Side-chain recognition between an antibody Fv and bacterial PtsH

The target, PtsH: MTDYKILSRTTTIKNALGMHARPAAMIAKLALNATAAIWIGDGENRADASSIIDMLSLGCPKGYEVTLEAENEADMPILDSIKDIIDKGFGENLDG

The starting Fv: VH: QVQLVQSGAEVKKPGASVKVSCKASGYTSTKQFIHWVRQAPGQGLEWMGYINPQRGTTKYAQNFQDRVTMTRDTSISTAYMELSRLRSDDTAVYYCARDGPGLVFSKFLEYWGQGTTVTVSS VL: DIVMSQSPSSLSASVGDRVTITCKSSQSIYDSELKRNRLAWYQQKPGKSPKLLIYWASNRASGVPDRFSGSGSGTDFTLTISSLQPEDFATYYCQQSLNSVTFGQGTKLEIK

This is the structural model for those sequences.
């Protein structure tokens, strides 16, 4: 039996201010180490996780579900690190 | 509306290379992958690979890994597929295709070019 | 690669018939993160490019008549045409996108 690796993860924006410049910069710093693109999207649109401007254009306030997807399975450790900082609310206030 | 317009038919000899172009017009985005799919006469669809136009990164099907090169020129919204060391069984219609705006992460192919016939004969 | 097997390879049917075409994957193509089956169906008429009919196993693409429906989950999928029309003469392909892209071998539908 061969299990193909799923290259996507789903999470929810948890911090009160949502996807603003500081969270976008934290994500981009991690994503710049990837060998190919890592994408973050809301089901309708996606942004390259290495592009602060793309991610700010996506928006994503508190409570939005987002999907992360890697083009290359070698980048899954980086993708999981990005998911982890989102899960922790970027170390920001969760309640406003 | 998206339109993908491909370069014209090619006749090649075994051992040569062919480069097919695919120009996007209408709504277009460098965030959408461009795929290449071929179909030999009377046969099914065979996926060859894709290119991420924003990064230029590629993924190739294993059968084509050492003979195919996919590139793009984002300034003219054009993708290219080059197949080298042609043999007679490379005779096929070659399609470019991309996913639509509402199919993020799907890799489902909503928009297709008209196809480019490549004939390889001695 | 995930192998996609279609059945039957060809069939003949009359206008008004209900037609079913099946597609089986060599392993599950359910994406547990997206909670979606990564399966599409395409229609191809002779001399034409393929046309997307169904995506995410059951969602009808824009402009596709409602006589076309998709169902199934995991490894077993079905395309149904509820009342066959003369313009439905074509070859139909399933496609998975969980790991790369692979197509089924095709099902040729001929109208009696």
């Amino acid at each position: 039996m061969t299990d193909y690796k799923i290259l996507s993860r789903t999470t929810t924006i948890k911090n009160a201010l949502g996807m603003h410049a500081r969270p976008a910069a934290m994500i981009a710093k991690l994503a710049l180490n990837a060998t190919a693109a890592i994408w973050i999207g809301d089901g309708e649109n996606r942004a390259d996780a290495s592009s602060i401007i793309d991610m700010l254009s996506l928006g994503c306030p508190k409570g939005y579900e987002v999907t992360l997807e890697a083009e290359n399975e070698a980048d899954m450790p980086i993708l999981d690190s990005i998911k982890d900082i989102i899960d922790k609310g970027f170390g920001e206030n969760l309640d406003g | 509306q998206v339109q993908l317009v491909q370069s014209g038919a090619e006749v090649k000899k075994p051992g040569a290379s062919v480069k097919v172009s695919c120009k996007a017009s209408g709504y277009t985005s460098t965030k959408q992958f461009i795929h290449w799919v071929r179909q030999a006469p009377g046969q099914g669809l065979e996926w060859m690979g894709y290119i991420n136009p924003q990064r230029g990164t590629t993924k190739y099907a294993q059968n084509f890994q050492d003979r195919v090169t996919m590139t793009r020129d984002t300034s003219i919204s054009t993708a290219y597929m080059e197949l080298s060391r042609l043999r007679s069984d490379d005779t096929a219609v070659y399609y470019c295709a991309r996913d639509g705006p509402g199919l993020v992460f799907s890799k489902f192919l909503e928009y297709w070019g008209q196809g480019t016939t490549v004939t390889v004969s001695s | 690669d995930i192998v996609m097997s279609q059945s039957p390879s060809s069939l003949s049917a009359s206008v008004g018939d209900r037609v079913t075409i099946t597609c089986k994957s060599s392993q599950s193509i359910y994406d547990s993160e997206l909670k979606r089956n990564r399966l599409a169906w395409y229609q191809q008429k002779p001399g034409k490019s393929p046309k997307l009919l169904i995506y995410w196993a059951s969602n009808r693409a824009s402009g596709v008549p409602d006589r076309f429906s998709g169902s199934g989950s995991g490894t077993d999928f079905t395309l149904t045409i509820s009342s066959l029309q003369p313009e439905d003469f074509a070859t139909y392909y399933c496609q998975q996108s969980l790991n790369s892209v692979t197509f089924g071998q095709g099902t040729k539908l001929e109208i009696k």

Residues are numbered sequentially along each chain; antibody residues are marked VH or VL, and unmarked residues belong to PtsH. The site centered on a strand surface bearing Trp39, Gly41, Arg46, Thr67 and Glu69, all touched by VH Phe105. On one flank, VH Arg55 paired with Asp48 and VH Asn52 hydrogen-bonded to Glu71. On the other, VL covered the N-terminal stretch around Tyr4, Ile6 and Ser8. Nothing here was measured: the structures were predicted, and the binding changes reflect how the same calculation rated each interface. Every candidate was made from, and compared with, the best design up to that point, called the reference.

1. VH F33M replaced a CDR-H1 ring that lay against Trp39 and Glu71. The substitution was predicted to weaken binding and was set aside. Methionine reached the same residues, but the pose shifted and VH Phe105 lost its packing with Trp39, Arg46 and Thr67. The cost may therefore have been indirect, arising from how CDR-H3 was seated.

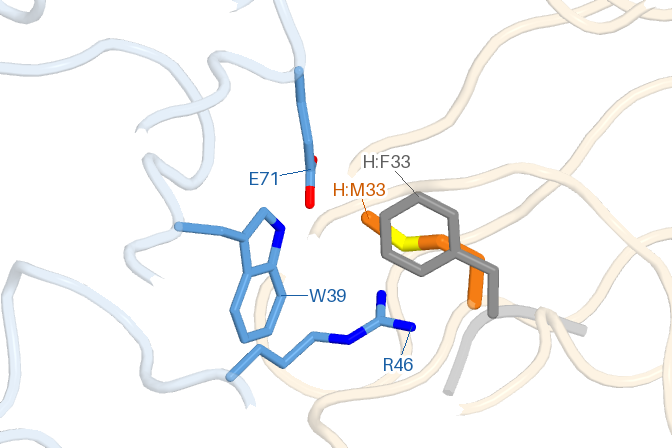
VH F33M beside Trp39, Arg46 and Glu71, with the old side chain gray, the new one orange and target residues blue. The close-ups each come from a single predicted structure, whose polar contacts are dashed; the description keeps to bonds found in a majority of the models.

2. VL N99G removed a CDR-L3 side chain that rested on Tyr4. Computed binding went up, and this candidate became the reference. Glycine only grazed Tyr4, while VH Lys31 gained packing with Arg46 and VH Thr57 left Ala36. Greater backbone freedom may have let the Fv settle differently, although the contacts offered no clear explanation.

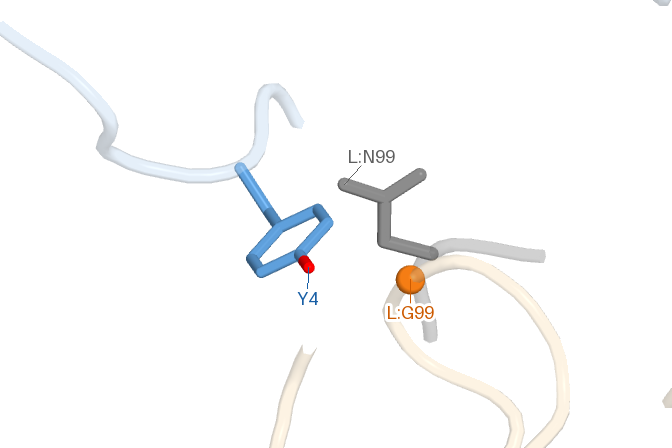
VL N99G beside Tyr4.

3. VH V104Q put a longer, polar side chain in CDR-H3, where valine lay against Glu44, Asn45 and Arg46. The calculation disfavored it, so the reference stood. Glutamine made only glancing contact with those residues. New contacts from VH Arg55 and VH Thr57 to Ala36 apparently did not repay the lost packing in this setting.

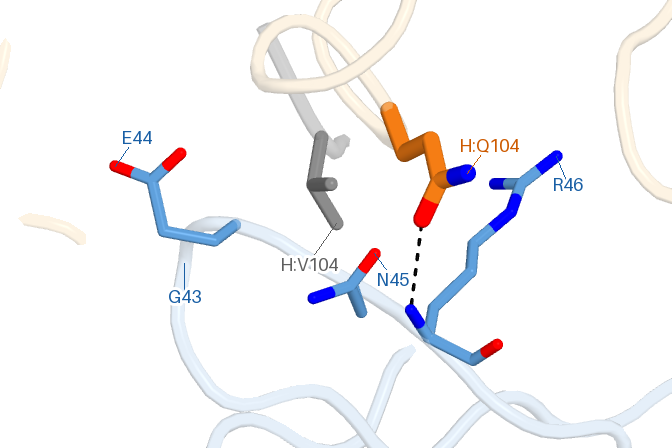
VH V104Q with Gly43, Glu44, Asn45 and Arg46.

4. VH F105N exchanged the ring spanning Trp39, Gly41, Arg46, Thr67 and Glu69 for a small amide. This was predicted to destabilize the complex and was not kept. Asparagine engaged only Glu69, through packing and a hydrogen bond. A polar contact that must compete with water was probably poor compensation for uncovering the broad strand surface.

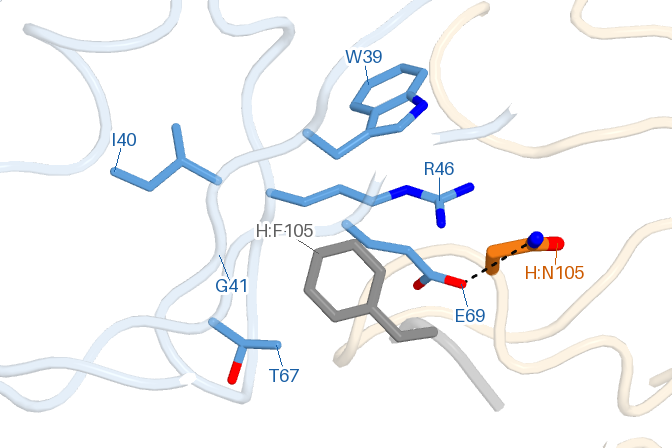
VH F105N with Trp39, Gly41, Arg46, Thr67 and Glu69.

5. VH F33L+P101R+V104Q altered the ring on Trp39 and Glu71, a proline that skimmed Gly43 to Asn45, and the valine against Glu44 to Arg46. The combination was predicted to strengthen binding and became the reference. VH Leu33 and VH Arg101 touched the target only lightly, and VH Gln104 settled on Gly43. VH Leu103 gained packing with Gly41, VH Arg55 bonded to the Ala36 backbone, and VH Phe105 left Trp39. Because VH V104Q alone had been disfavored, its effect may have depended on how the surrounding loops were arranged. No single substitution could be credited.

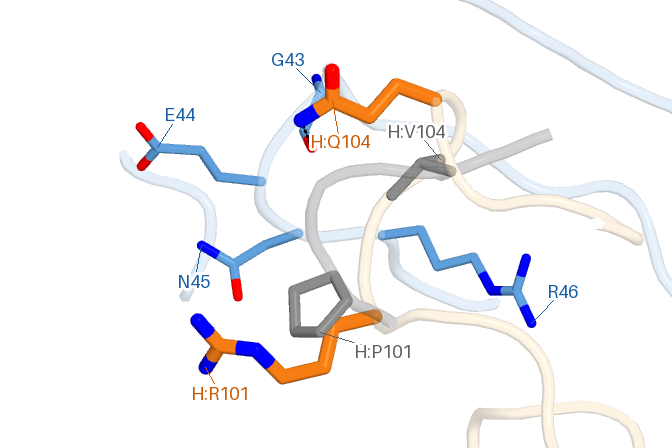
VH P101R+V104Q with Gly43, Glu44, Asn45 and Arg46.

6. VH Y50K introduced a positive charge in CDR-H2, in place of a tyrosine that scarcely reached Glu71. Computed binding went down sharply, and tyrosine was retained. Lysine formed a salt bridge with Glu44, but in a shifted pose that lacked the pairing of VH Asp99 with Arg46, the backbone bond from VH Leu103 to Asp42, and the contact of VH Gln104 with Gly43. The new ion pair, or the loss of the ring's support, probably drew CDR-H3 out of register.

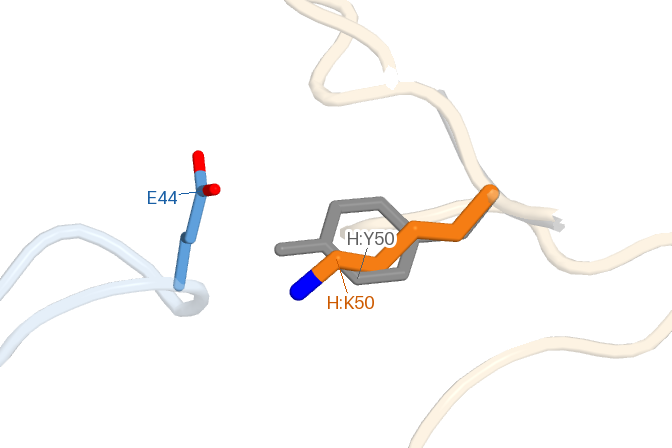
VH Y50K beside Glu44, with the reference overlaid on the candidate's pose.

7. VH D99E added a methylene to the CDR-H3 carboxylate paired with Arg46. The change was favored by the calculation and carried into the reference. The salt bridge persisted, the VH Gly100 backbone gained a hydrogen bond to Arg46, and VH Arg101 bonded to Asn45. VH Lys31 traded its backbone bond to Arg46 for packing. The extra reach likely preserved the ion pair while letting the loop fit around the arginine.

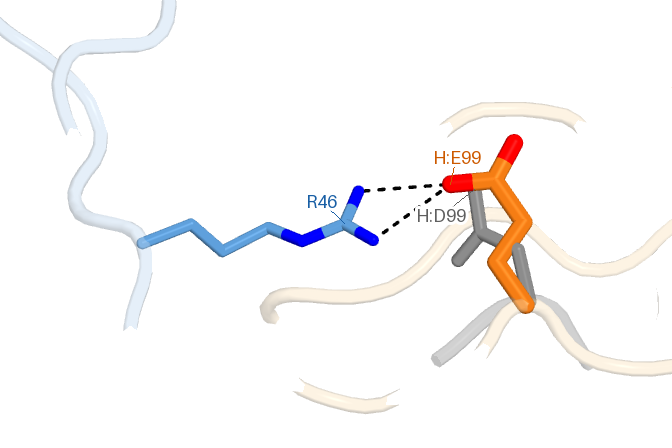
VH D99E beside Arg46.

8. VH L103P replaced a leucine that by then covered Trp39, Ile40, Gly41, Arg46 and Thr67 and shared a main-chain hydrogen bond with Asp42. It was predicted to be severely damaging and was dropped. No reliable pose emerged, so new contacts could not be assigned. Proline has a short reach, restricts the backbone and lacks an amide hydrogen, any of which could have spoiled the fit.

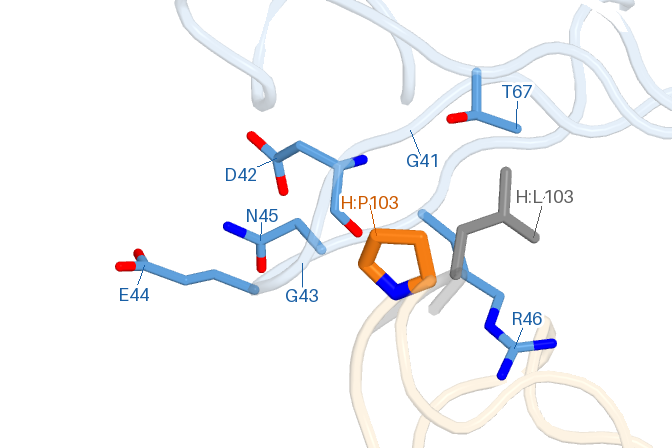
VH L103P overlaid on the reference pose, with Gly41 through Arg46 and Thr67.

9. VL S100Y enlarged a CDR-L3 serine that just brushed Tyr4. Computed binding was essentially unchanged, and the reference stayed. The new ring packed against Tyr4, suggesting that this edge had room for bulk but little to gain from it.

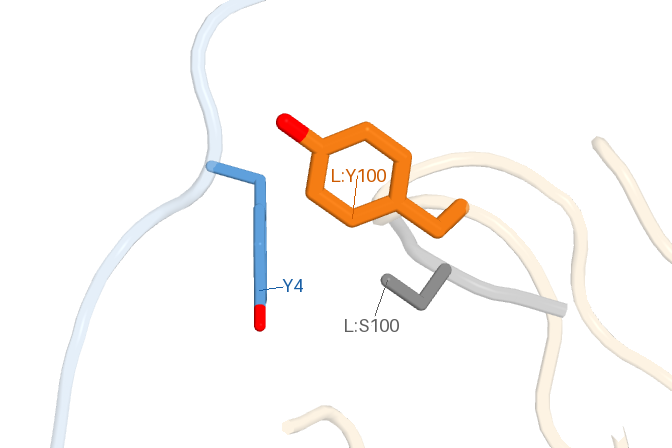
VL S100Y beside Tyr4.

10. VL R38D reversed the charge of a CDR-L1 arginine salt-bridged to Glu69. The candidate was predicted to bind more weakly and was not adopted. Aspartate found no lasting partner, and VL Asp31 lost its hydrogen bond to Ser8. A short acid was presumably unable to replace a long cation facing a glutamate.

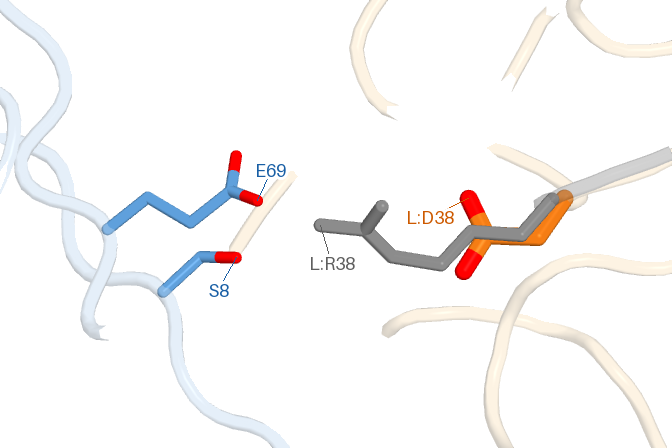
VL R38D with Ser8 and Glu69.

11. VL D31K made the opposite reversal in the same loop, at an aspartate that touched Ile6 and hydrogen-bonded to Ser8. The calculation strongly disfavored it, leaving the reference in place. The complex could not be modelled with confidence. Lysine's side chain cannot accept a hydrogen bond from serine when charged, and may also have been too long for the space.

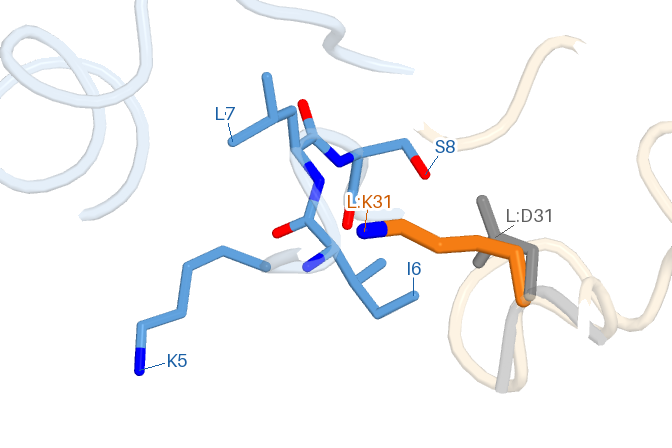
VL D31K overlaid on the reference pose, with Lys5, Ile6, Leu7 and Ser8.

12. VH T57D placed an acid in CDR-H2, where threonine had only faint contact with Thr35 and Glu71. This was predicted to destabilize the complex greatly and was discarded. Aspartate rested on Ala36, but VH Asn52 lost its hold on Glu71 and VH Arg55 its bond to the Ala36 backbone. Repulsion from Glu71 plausibly disturbed these neighboring contacts.

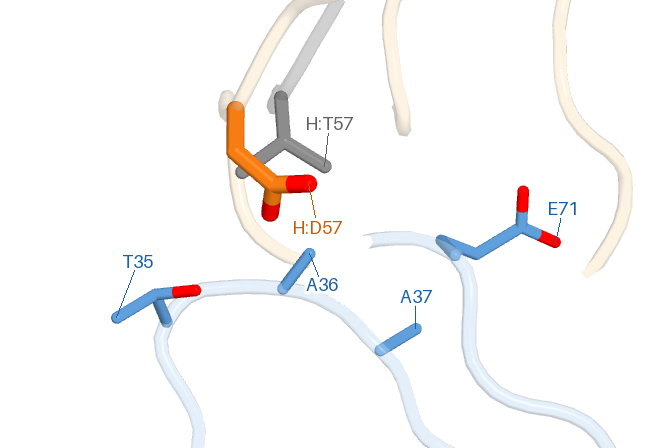
VH T57D with Thr35, Ala36, Ala37 and Glu71.

13. VH G102N added a side chain to a CDR-H3 glycine whose backbone bonded to Arg46. Computed binding went down steeply, so glycine remained. Asparagine merely skimmed Gly43 and Glu44, and both VH Glu99 and VH Gly100 lost their bonds to Arg46. VH Gln104 gained contacts with Glu44 and Asn45, but the turn around Arg46 probably needed glycine's small size or backbone freedom.

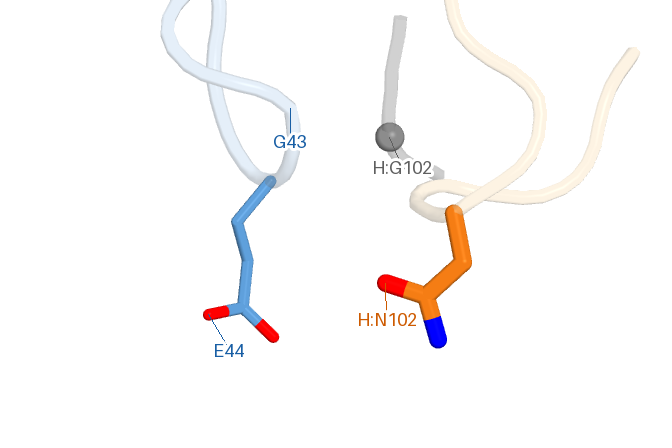
VH G102N with Gly43 and Glu44, the reference overlaid on the candidate's pose.

14. The next candidate was VH R55M + VH E99D + VL Q27K. The arginine had engaged Ala36, Ala37, Asp48 and Ser50, the glutamate had paired with Arg46, and the glutamine had grazed Met1 to Tyr4. Together the substitutions were predicted to weaken binding greatly, and none was kept. The Fv took a different pose, with VH Met55 on Tyr64, VH Asp99 hardly reaching Gly43, and VL Lys27 without a stable partner. Losing the salt bridges was a plausible cause, though the contributions could not be separated.

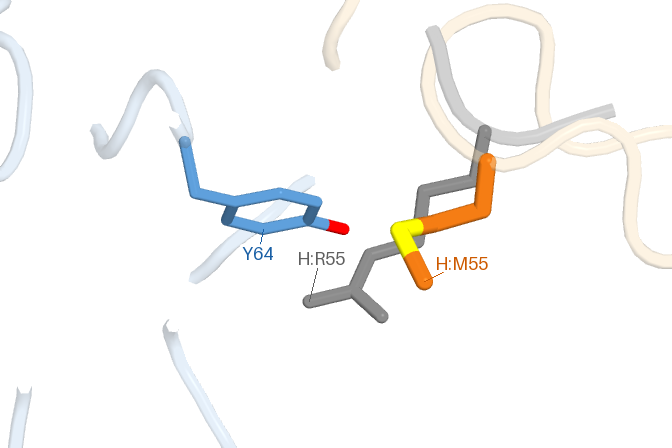
VH R55M beside Tyr64, with the reference overlaid on the candidate's pose.

15. VH K31S + VH G102E + VL E33P changed a lysine lying against Trp39, Arg46 and Asp54, the glycine bonded to Arg46, and a glutamate against Ile6, Ser8 and Arg9. The set was predicted to be highly damaging, and the reference stood. VH Ser31 still met Trp39 and bonded to Arg46 through its backbone, while VL Pro33 kept the earlier packing and added a backbone bond to Thr10. VH Glu102 had no persistent contact, and VH Glu99 and VH Gly100 again released Arg46. The resemblance to candidate 13 implicated the loss of glycine without isolating it.

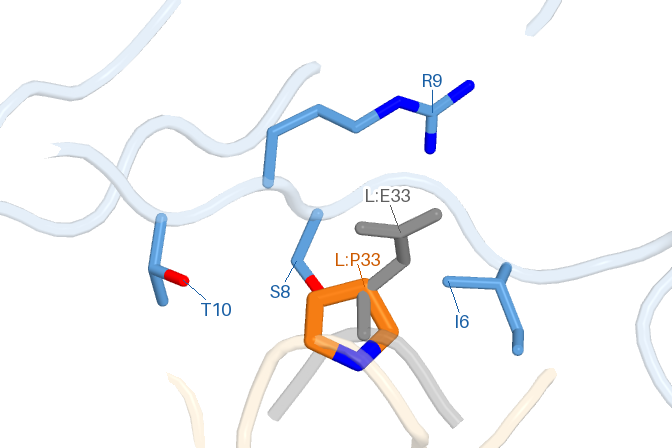
VL E33P with Ile6, Ser8, Arg9 and Thr10.

The best design was candidate 7, carrying VH F33L+D99E+P101R+V104Q and VL N99G. Its interface was modelled with confidence, and its computed binding was far above that of the starting Fv.

Its sequence: VH: QVQLVQSGAEVKKPGASVKVSCKASGYTSTKQLIHWVRQAPGQGLEWMGYINPQRGTTKYAQNFQDRVTMTRDTSISTAYMELSRLRSDDTAVYYCAREGRGLQFSKFLEYWGQGTTVTVSS VL: DIVMSQSPSSLSASVGDRVTITCKSSQSIYDSELKRNRLAWYQQKPGKSPKLLIYWASNRASGVPDRFSGSGSGTDFTLTISSLQPEDFATYYCQQSLGSVTFGQGTKLEIK

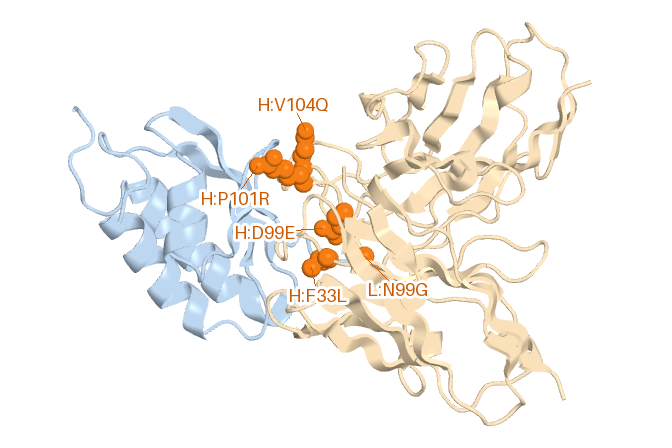
The whole final complex, with PtsH pale blue, the Fv pale orange and side chains that differ from the start as orange spheres.

The predictions favored a binder whose CDR-H3 wrapped around Arg46, with glutamate at VH 99 for the salt bridge, backbone hydrogen bonds from VH 100 to 102, and glycine at VH 102. They also favored a large hydrophobic side chain over Trp39, Gly41 and Thr67, supplied first by VH Phe105 and later by VH Leu103. The flanks were held by complementary polar groups: VH Arg55 at Asp48, VH Asn52 at Glu71, VL Arg38 at Glu69 and VL Asp31 at Ser8. Near Tyr4, glycine was preferred to asparagine at VL 99, and extra bulk at VL 100 added nothing. VH Leu33, VH Arg101 and VH Gln104 were supported only as a set. The calculation argued against proline at VH 103, an acid near Glu71, lysine at VH 50 and charge reversals at VL 31 or VL 38. A new local contact was generally not favored when it came at the expense of the network around Arg46.